Researcher: The target is lipid A biosynthesis lauroyl acyltransferase from Planctomycetota: MDAKRIRYRMEYAFFCAILFILRSLPVSTSVRLGNFVAWCVHSVVPRRMTRYEVAAGNIRTAFGEDLPEDQVDKIILGMWQHLAKMVIEVVQMERRVRLYNCGDVMRFSGRNQGVAAAVSGRPILFLGGHFGNWEVSVNTFGDFGFPMGVVARDLDNPWLHQWFKRFRESTGSWIISKSGATTELVAAMEAGRNATLLGDQDAGRRGVFVDFFGKPASTFKSIALLALQHDAIIVVGGAWRLPHEEQYGSRWVQFDLTTEAVIDSRDFQTADAVPEMTQAYTCAIEAMIRRAPEQYFWVHRRWKTPVNAKRRKRVAA

The starting design is a 64-residue minibinder: DKEKLLDKAYFAILIVYQKYKNKGEIDEELKEDAKSIKKFVKEIKDPELYKIFKKYILDKFLKE

A model of the two together, with the target as the first chain:
Amino acid sequence: MDAKRIRYRMEYAFFCAILFILRSLPVSTSVRLGNFVAWCVHSVVPRRMTRYEVAAGNIRTAFGEDLPEDQVDKIILGMWQHLAKMVIEVVQMERRVRLYNCGDVMRFSGRNQGVAAAVSGRPILFLGGHFGNWEVSVNTFGDFGFPMGVVARDLDNPWLHQWFKRFRESTGSWIISKSGATTELVAAMEAGRNATLLGDQDAGRRGVFVDFFGKPASTFKSIALLALQHDAIIVVGGAWRLPHEEQYGSRWVQFDLTTEAVIDSRDFQTADAVPEMTQAYTCAIEAMIRRAPEQYFWVHRRWKTPVNAKRRKRVAA
Amino acid sequence: DKEKLLDKAYFAILIVYQKYKNKGEIDEELKEDAKSIKKFVKEIKDPELYKIFKKYILDKFLKE
């Protein structure tokens, strides 16, 4: 019948109520409410439902198996507080960030190499991880006049899906569905358009294995291949929330829109180009995460696929 | 604050370049924008900023 559609409509109505509440509150009150909600998710909701053990396992994989439980727990609580702040930032972005005042909200670390790549006239592939507020990154580049194809997963709820589609497209970008993304990415690059995607997801058995926090992780080949095929530049970065002591006069949230690395496909002309480029941008993503581990989304299984053939050769020796 | 001035200068370069990409030609508005940025960039006296500004804006927009 329509029980699923009724559930989706109720989910959307609840989402809209949350948006209305957050838009009606002062920013400081919204953040305090968000921190309380994050505490409830962390401390009250059962750990199985919040994927606590997945996050804890990933954090130990990244920072050491002997990392004390209280430090692991602190990072996970900080992650939930960060996610709550991301929602508030998304909701309030159009009121707080405008092109002519973005200097009060944004720092621009790595600006010389990032701007040089952006104004080079070459195709740009903007690459990040699930670090910081990637929605702020996309909207900010759209505001600078760099519309791009944004690879995103379709949501099951069609009303939520349409809301996020409109939000992400509000500054001129467009959505590339994750299913079939390779074809759409190629088409965008052939048209001389830019694209953005997140390069920190597990790629299965057919991915290229590179070190991420010193552990082999399966990573998509398509990013490096796309860059080589289209003579593109990979700009690795993201927008992450600055620590309290580094903020500069902002009454709201202050971000660093960081260019962490610029990886020019022309510098990689050997048979090892794909693994070398993939390792390079993975190192850059790791470096960003190390600055603020609580701003990384630890609940996905980044190291899910084991390395078999390559480890078998090393072990046999 | 030198870091904020550098940020603003690089933002200005990016904005002018995107206006150029959107228009597809160099018009009088872009030339006026480039002249305004030229003064600001020279006052900052940062060699790397000037190198990027010269290569991508000055030599392209004001050296016809």
């Amino acid at each position: 019948m329509d029980a699923k559609r009724i559930r989706y409509r109720m989910e959307y109505a609840f989402f809209c109520a949350i948006l209305f509440i957050l838009r009606s509150l002062p920013v400081s009150t919204s953040v305090r409410l968000g921190n309380f909600v994050a505490w409830c998710v962390h401390s009250v909701v059962p750990r199985r439902m919040t994927r606590y053990e997945v996050a804890a396992g990933n954090i130990r994989t990244a920072f050491g198996e002997d990392l004390p439980e209280d430090q692991v727990d602190k990072i996970i609580l900080g992650m939930w507080q960060h996610l709550a702040k991301m929602v508030i930032e998304v909701v309030q972005m159009e009121r707080r960030v405008r092109l002519y005042n973005c200097g009060d909200v944004m720092r621009f670390s790595g600006r010389n190499q990032g701007v040089a790549a952006a104004v080079s006239g070459r195709p740009i592939l903007f690459l990040g991880g699930h670090f910081g507020n990637w929605e702020v990154s996309v909207n900010t580049f759209g505001d600078f006049g760099f519309p791009m194809g944004v690879v995103a997963r379709d949501l099951d709820n069609p009303w939520l899906h349409q809301w996020f589609k409109r939000f992400r497209e509000s500054t001129g970008s467009w959505i590339i569905s994750k299913s079939g993304a390779t074809t759409e990415l190629v088409a965008a690059m052939e048209a001389g358009r830019n694209a953005t995607l997140l390069g920190d997801q597990d790629a299965g058995r057919r991915g290229v294995f590179v070190d991420f926090f010193g552990k082999p992780a399966s990573t998509f080949k398509s990013i490096a291949l796309l860059a080589l095929q289209h003579d593109a530049i990979i700009v690795v970065g993201g927008a992450w929330r600055l620590p309290h002591e580094e903020q500069y006069g902002s009454r709201w949230v202050q971000f660093d829109l960081t260019t962490e690395a610029v990886i020019d496909s022309r510098d990689f002309q050997t048979a090892d180009a794909v693994p070398e480029m993939t390792q390079a941008y993975t190192c850059a993503i790791e470096a960003m995460i190390r600055r603020a581990p609580e701003q990384y989304f630890w609940v996905h299984r980044r190291w899910k696929t084991p390395v078999n053939a390559k480890r078998r050769k090393r072990v046999a020796a | 604050d030198k870091e904020k001035l550098l940020d603003k200068a690089y933002f200005a370069i990016l904005i002018v370049y995107q206006k150029y990409k959107n228009k597809g030609e160099i018009d009088e508005e872009l030339k006026e924008d480039a002249k305004s940025i030229k003064k600001f960039v020279k006052e900052i006296k940062d060699p790397e900023l000037y190198k990027i500004f010269k290569k991508y804006i000055l030599d392209k927009f004001l050296k016809e």

How does it sit on the target?

Modeller: All structures and binding outcomes here are predictions, untested by experiment. The binder's first helix supplies most of the interface. Its Glu3 and Asp7 form salt bridges with target Arg111, while Leu6, Tyr10, Phe11, Leu14, Ile15, Tyr17 and Gln18 line a largely nonpolar surface that includes target Phe108, Val115, Val119, Phe144 and Phe146. From the third helix, Glu48 and Ile52 meet target Asn112, and Tyr56 lies against target Ala116, Val119 and Ser120.

Researcher: How would Phe11Asp/Tyr17Met change the binder's engagement with the target?

Modeller: It greatly weakens predicted engagement, so the starting design remains the current lead. Phe11 sits against target Cys102, Phe108 and Phe144, and Tyr17 hydrogen-bonds to the backbone of target Val119. The variant cannot be placed reliably. Burying a charge among aromatic rings is probably costly, and methionine lacks tyrosine's hydroxyl, so either replacement could be responsible.

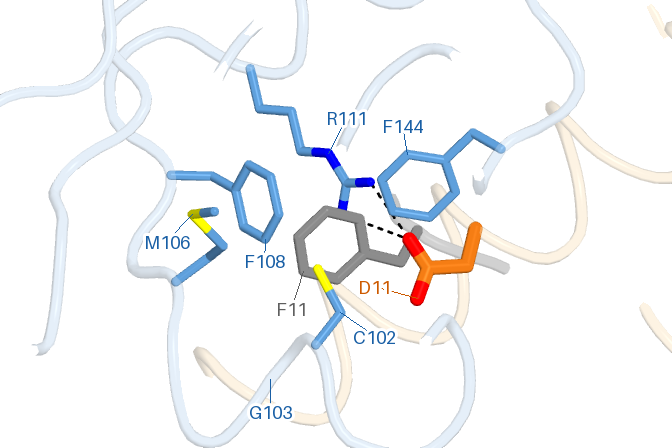
Phe11Asp near target Cys102, Phe108 and Phe144, with the old side chain gray, the new one orange and target residues blue. In every panel, a dashed line is a polar contact in that particular model; only those that persist from model to model count as bonds in the text.

Researcher: Does Leu6Ile/Asp7Asn make this binder stickier?

Modeller: Yes, it is predicted to be stickier and becomes the current lead. Ile6 rests on target Arg111 as leucine does. Asn7 stays against target Phe108 and trades the Arg111 salt bridge for a hydrogen bond. Elsewhere, binder Lys4 gains a salt bridge with target Asp104, and binder Tyr10 a hydrogen bond to target Asn112. A neutral amide may be easier to bury beside a ring, though neither replacement can take sole credit.

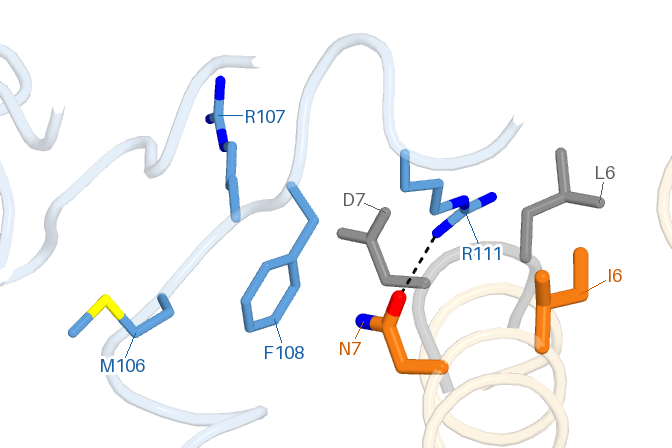
Leu6Ile/Asp7Asn beside target Phe108 and Arg111.

Researcher: With Tyr17Ile, does the binder become less sticky?

Modeller: Yes, far less sticky in the prediction. In the current lead, Tyr17 lies on target Val119 and hydrogen-bonds to the backbone of target Gly121. With isoleucine, no dependable bound arrangement emerges. This suggests that nonpolar character alone is insufficient here, and that the ring's reach, its hydroxyl or both matter.

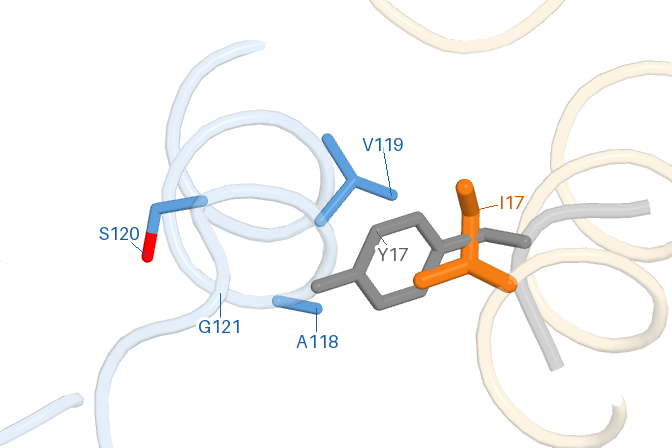
Tyr17Ile beside target Val119, Ser120 and Gly121.

Researcher: Is Tyr10Phe/Leu14Gln worth pursuing for binding?

Modeller: No, it is expected to bind much worse. Tyr10 touches target Arg111, Asn112 and Val115, and Leu14 sits against target Val115 and Phe146. The new contacts are uncertain, but phenylalanine cannot keep the hydroxyl's bond to Asn112, and glutamine brings a polar group to a greasy patch. Both could contribute.

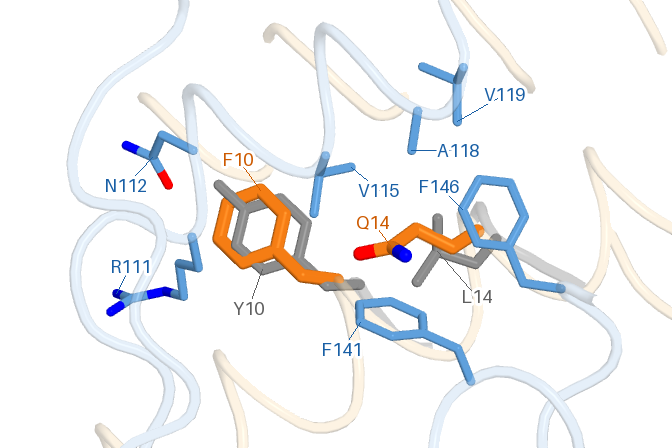
Tyr10Phe/Leu14Gln with target Arg111, Asn112, Val115 and Phe146.

Researcher: What would Glu3Asp/Tyr56Leu do to engagement?

Modeller: It sharply weakens modelled engagement, leaving no trustworthy placement. Aspartate keeps the charge of Glu3 but may fall short of target Arg111. Leucine offers less surface than the Tyr56 ring to cover target Ala116, Val119 and Ser120. This design cannot separate the two effects.

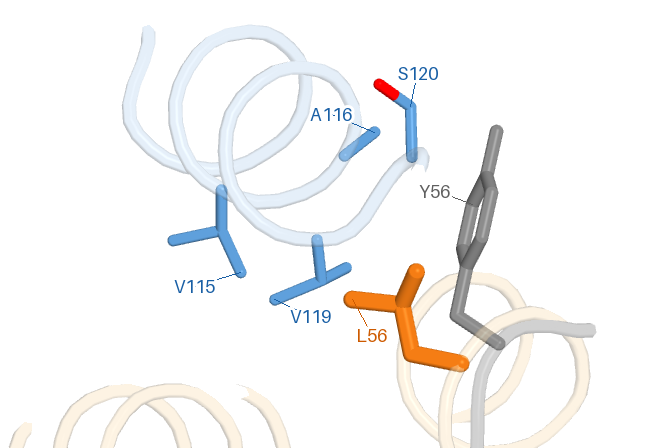
Tyr56Leu laid onto the earlier design's pose, near target Ala116, Val119 and Ser120.

Researcher: Does Tyr56Met make the binder stickier?

Modeller: No, it is predicted to be much less sticky. The ring's contacts with target Ala116, Val119 and Ser120 have no reliable counterpart, as the variant's position is unresolved. Small residues like these make a shallow surface, which plausibly suits a broad, rigid ring better than a flexible chain.

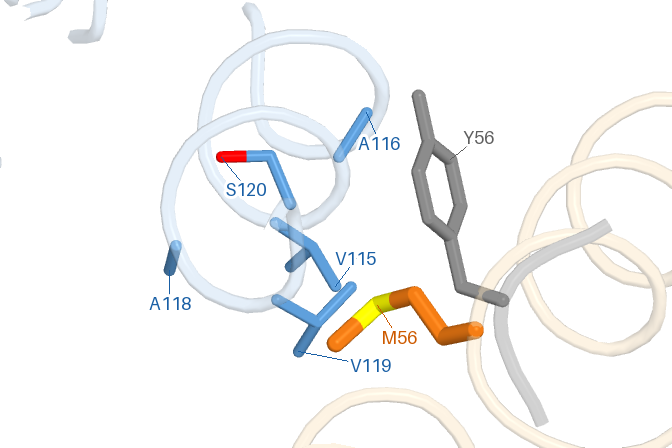
Tyr56Met laid onto the earlier design's pose, near target Ala116, Val119 and Ser120.

Researcher: With Leu14Ile/Lys39Glu, does the binder lose stickiness?

Modeller: Yes, it is computed to be less sticky. Ile14 keeps leucine's contact with target Val115 but loses target Phe146. Binder Gln18 shifts from target Gly145 to Phe146. Branching nearer the backbone may fit this patch less well. Binder position 39 has no stable target contact in either form, though its charge reversal could still matter.

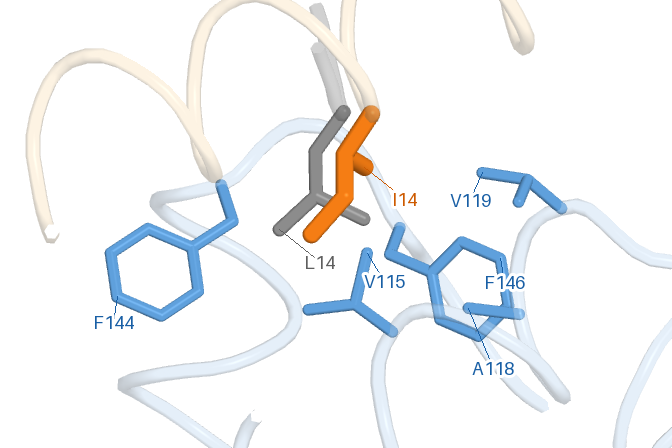
Leu14Ile near target Val115, Phe144 and Phe146.

Researcher: Is Ser36Lys worth pursuing?

Modeller: Yes, it is predicted to bind better, and it joins Leu6Ile/Asp7Asn in the current lead. Position 36 is on the binder's second helix, where neither serine nor lysine consistently touches the target, so contacts do not explain the gain. Lysine generally favors a helix more than serine does, which might help indirectly.

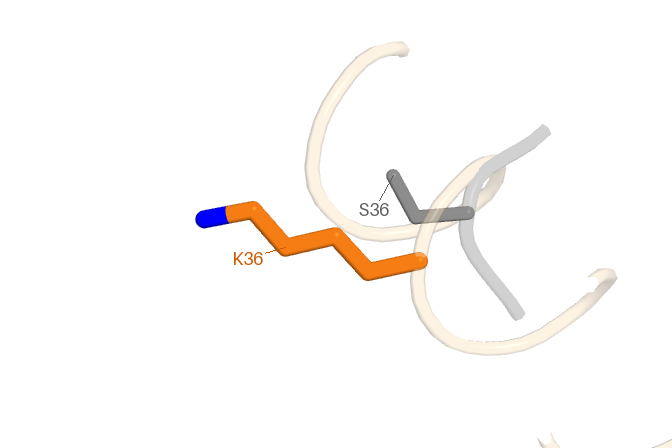
Ser36Lys, with no target residue close enough to be drawn.

Researcher: How would Tyr17Ile/Glu48Asn change engagement?

Modeller: Predicted engagement falls steeply, and no convincing complex forms. In the current lead, Tyr17 hydrogen-bonds to the backbone of target Val119 and Gly121, whereas Glu48 only grazes target Asn112. Tyr17Ile is already very damaging alone, so this says little about Asn48.

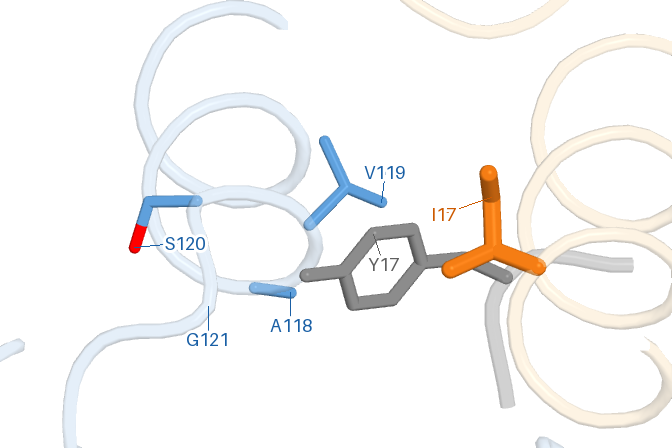
Tyr17Ile near target Ala118, Val119 and Gly121.

Researcher: Does Ile52Leu/Lys63Gly make the binder stickier?

Modeller: Yes, it is modelled as stickier, and both replacements enter the current lead. Ile52 touches only target Asn112, while Leu52 also reaches target Val115 and Ala116. Binder Glu48 now settles against Asn112 too. Leucine branches farther from the backbone and seems to fit the target helix better. Binder position 63, in a loop, makes no lasting contact before or after, but a contribution from glycine cannot be excluded.

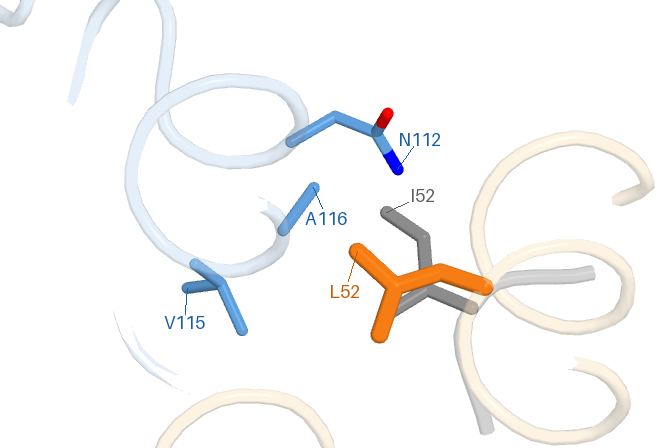
Ile52Leu beside target Asn112, Val115 and Ala116.

Researcher: With Glu3Val/Glu48Gly, does the binder become less sticky?

Modeller: Yes, its expected stickiness is far lower, and its placement is uncertain. Valine cannot make the Glu3 salt bridge to target Arg111. Glycine removes the side chain resting on target Asn112 and may loosen the binder's third helix. Either loss might account for the result.

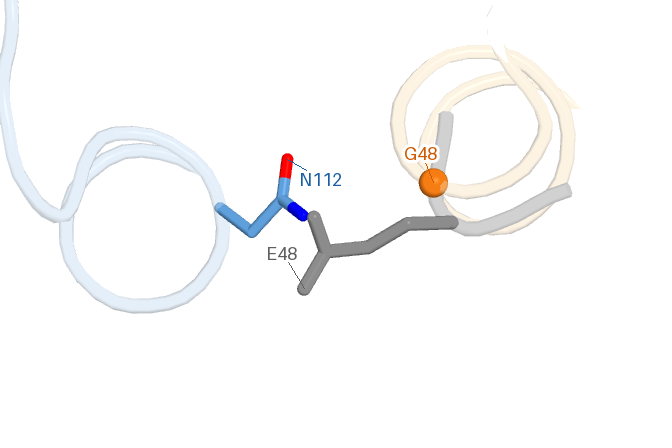
Glu48Gly beside target Asn112.

Researcher: Is Asn7Asp/Gln18Met worth pursuing for binding?

Modeller: No, it is predicted to bind worse. Asp7 restores the salt bridge to target Arg111 and adds a hydrogen bond to the backbone of target Phe108. Met18 touches target Gly145 and Phe146 just as glutamine does. Elsewhere, the first helix gains contacts with target Phe108 and Phe144, but binder Leu14, Tyr17 and Tyr56 lose their contacts with target Val115, Gly121 and Ala116, respectively. The local gains may come at the expense of the overall fit.

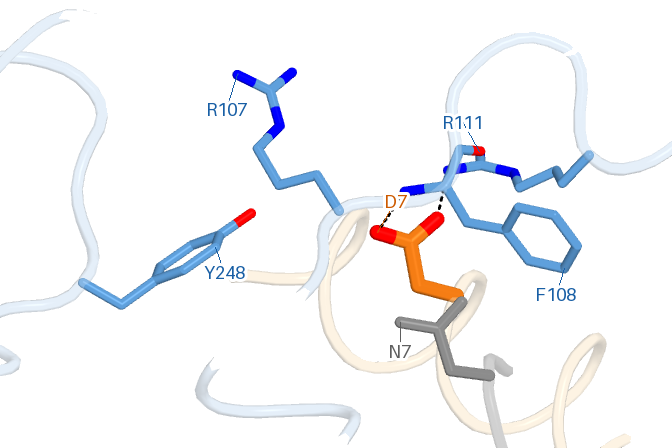
Asn7Asp near target Arg107, Phe108 and Arg111.

Researcher: How would Leu14Asn/Ile15Val affect engagement?

Modeller: It greatly weakens computed engagement. Leu14 sits firmly on target Val115 and Phe146, while Asn14 merely brushes that patch. Val15 loses isoleucine's contact with target Leu99 and only skims target Phe144. Binder Tyr17 and Gln18 gain hydrogen bonds to the target backbone, but these apparently cannot make up for the lost nonpolar packing.

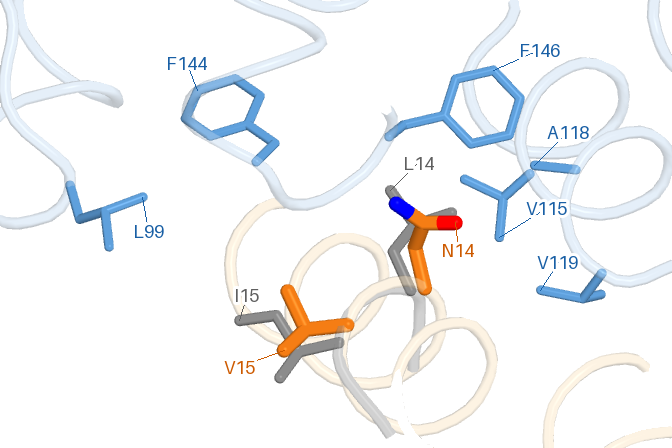
Leu14Asn/Ile15Val with target Leu99, Val115, Phe144 and Phe146.

Researcher: Does Leu52Gln make the binder stickier?

Modeller: No, it is predicted to be far less sticky. Gln52 hardly reaches target Asn112 and gives up leucine's contacts with target Val115 and Ala116. The distant salt bridge from binder Lys4 to target Asp104 also disappears. This single replacement suggests that nonpolar packing at position 52 helps seat the whole binder.

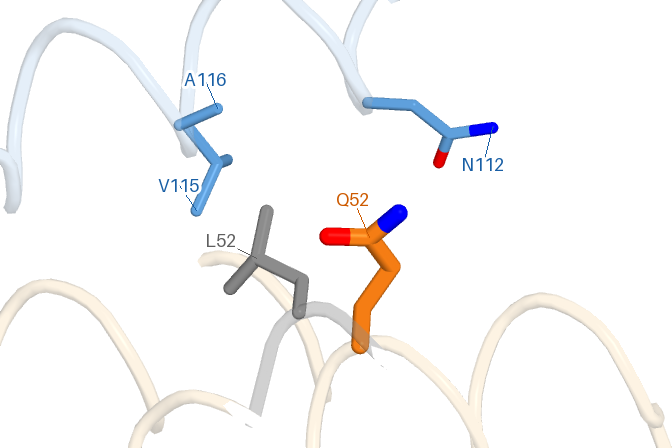
Leu52Gln beside target Asn112, Val115 and Ala116.

Researcher: With Leu14Ala/Leu49Met, is the binder less sticky?

Modeller: Yes, much less sticky as modelled, with no well-defined bound position. Alanine is probably too small to fill the space Leu14 occupies against target Val115 and Phe146. Leu49 has only a glancing contact with target Asn112, making position 14 the likelier cause, although the two are not separated.

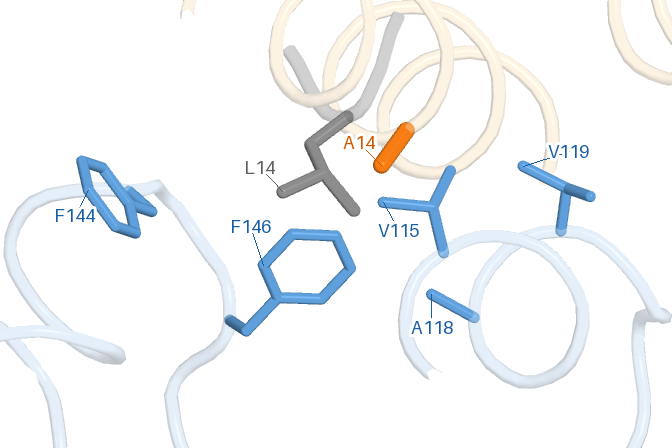
Leu14Ala near target Val115, Phe144 and Phe146.

Researcher: Is Glu48Gln/Leu52Asn worth pursuing?

Modeller: No, its predicted binding is far worse. Glu48 rests on target Asn112 and makes a backbone hydrogen bond with it, whereas Gln48 scarcely touches it. Asn52 hydrogen-bonds to Asn112 but loses target Val115 and Ala116. As with Leu52Gln, an amide seems a poor substitute for leucine, though Gln48 may share the cost.

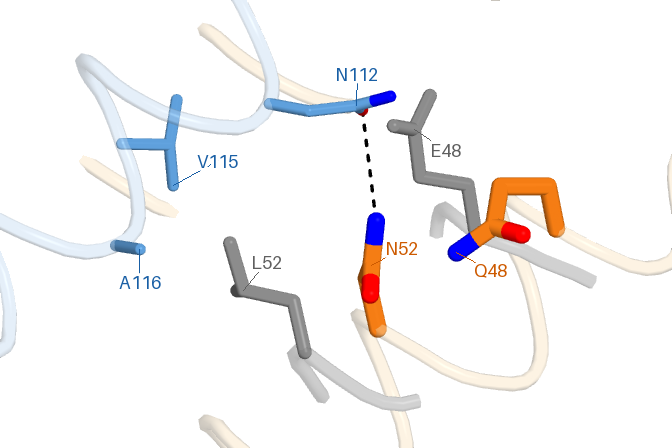
Glu48Gln/Leu52Asn beside target Asn112, Val115 and Ala116.

Researcher: How would Glu48Pro change engagement?

Modeller: It leaves predicted engagement about unchanged, so the current lead keeps Glu48. Pro48 loses glutamate's packing against target Asn112 but retains the backbone hydrogen bond. The negative charge therefore appears dispensable, and backbone geometry may matter more.

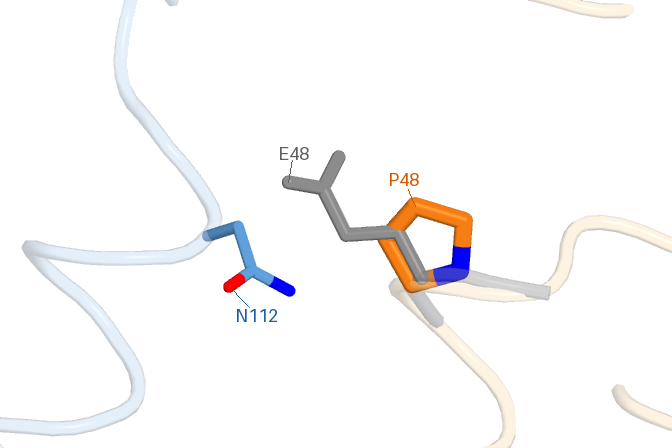
Glu48Pro beside target Asn112.

Researcher: Which design is best overall?

Modeller: The one carrying Leu6Ile/Asp7Asn/Ser36Lys/Ile52Leu/Lys63Gly. It is predicted to bind far better than the start, with a confidently modelled interface. Its sequence is: DKEKLINKAYFAILIVYQKYKNKGEIDEELKEDAKKIKKFVKEIKDPELYKLFKKYILDKFLGE

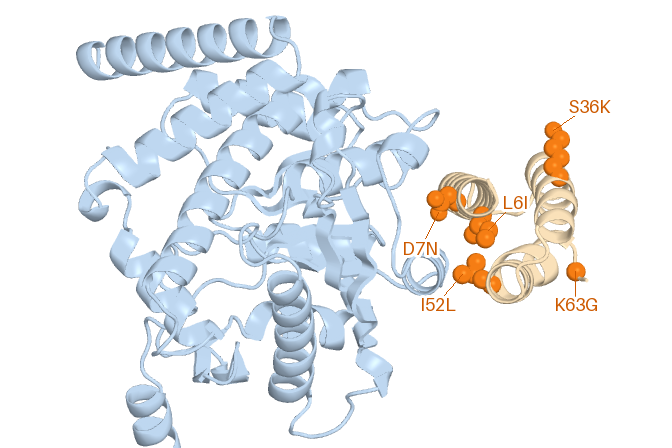
The whole final complex, with the target pale blue, the binder pale orange and side chains that differ from the start as orange spheres.

Researcher: What does this target want from a binder?

Modeller: The predictions favor a closely fitted nonpolar center. On the binder's first helix, that means Phe11 against target Phe108 and Phe144, Leu14 against target Val115 and Phe146, and Ile15 against target Leu99. On the third, Leu52 covers target Asn112, Val115 and Ala116. Binder Tyr17 and Tyr56 both lie on target Val119, with Tyr17 also bonding to the neighboring loop's backbone. Single replacements support the choices at 17, 52 and 56, while those at 11, 14 and 15 rest on paired changes.

Around that center, the favored design matches polar groups: binder Glu3 and Asn7 with target Arg111, binder Lys4 with target Asp104, and binder Tyr10 with target Asn112. Binder position 48 accepts glutamate or proline, and lysine is preferred to serine at 36 for reasons the contacts do not reveal.

The predictions argue against putting polar or small side chains in the nonpolar center, and against exchanging Tyr17 or Tyr56 for the nonaromatic residues tried. They also suggest that an extra hydrogen bond or salt bridge is a poor trade when the surrounding fit suffers.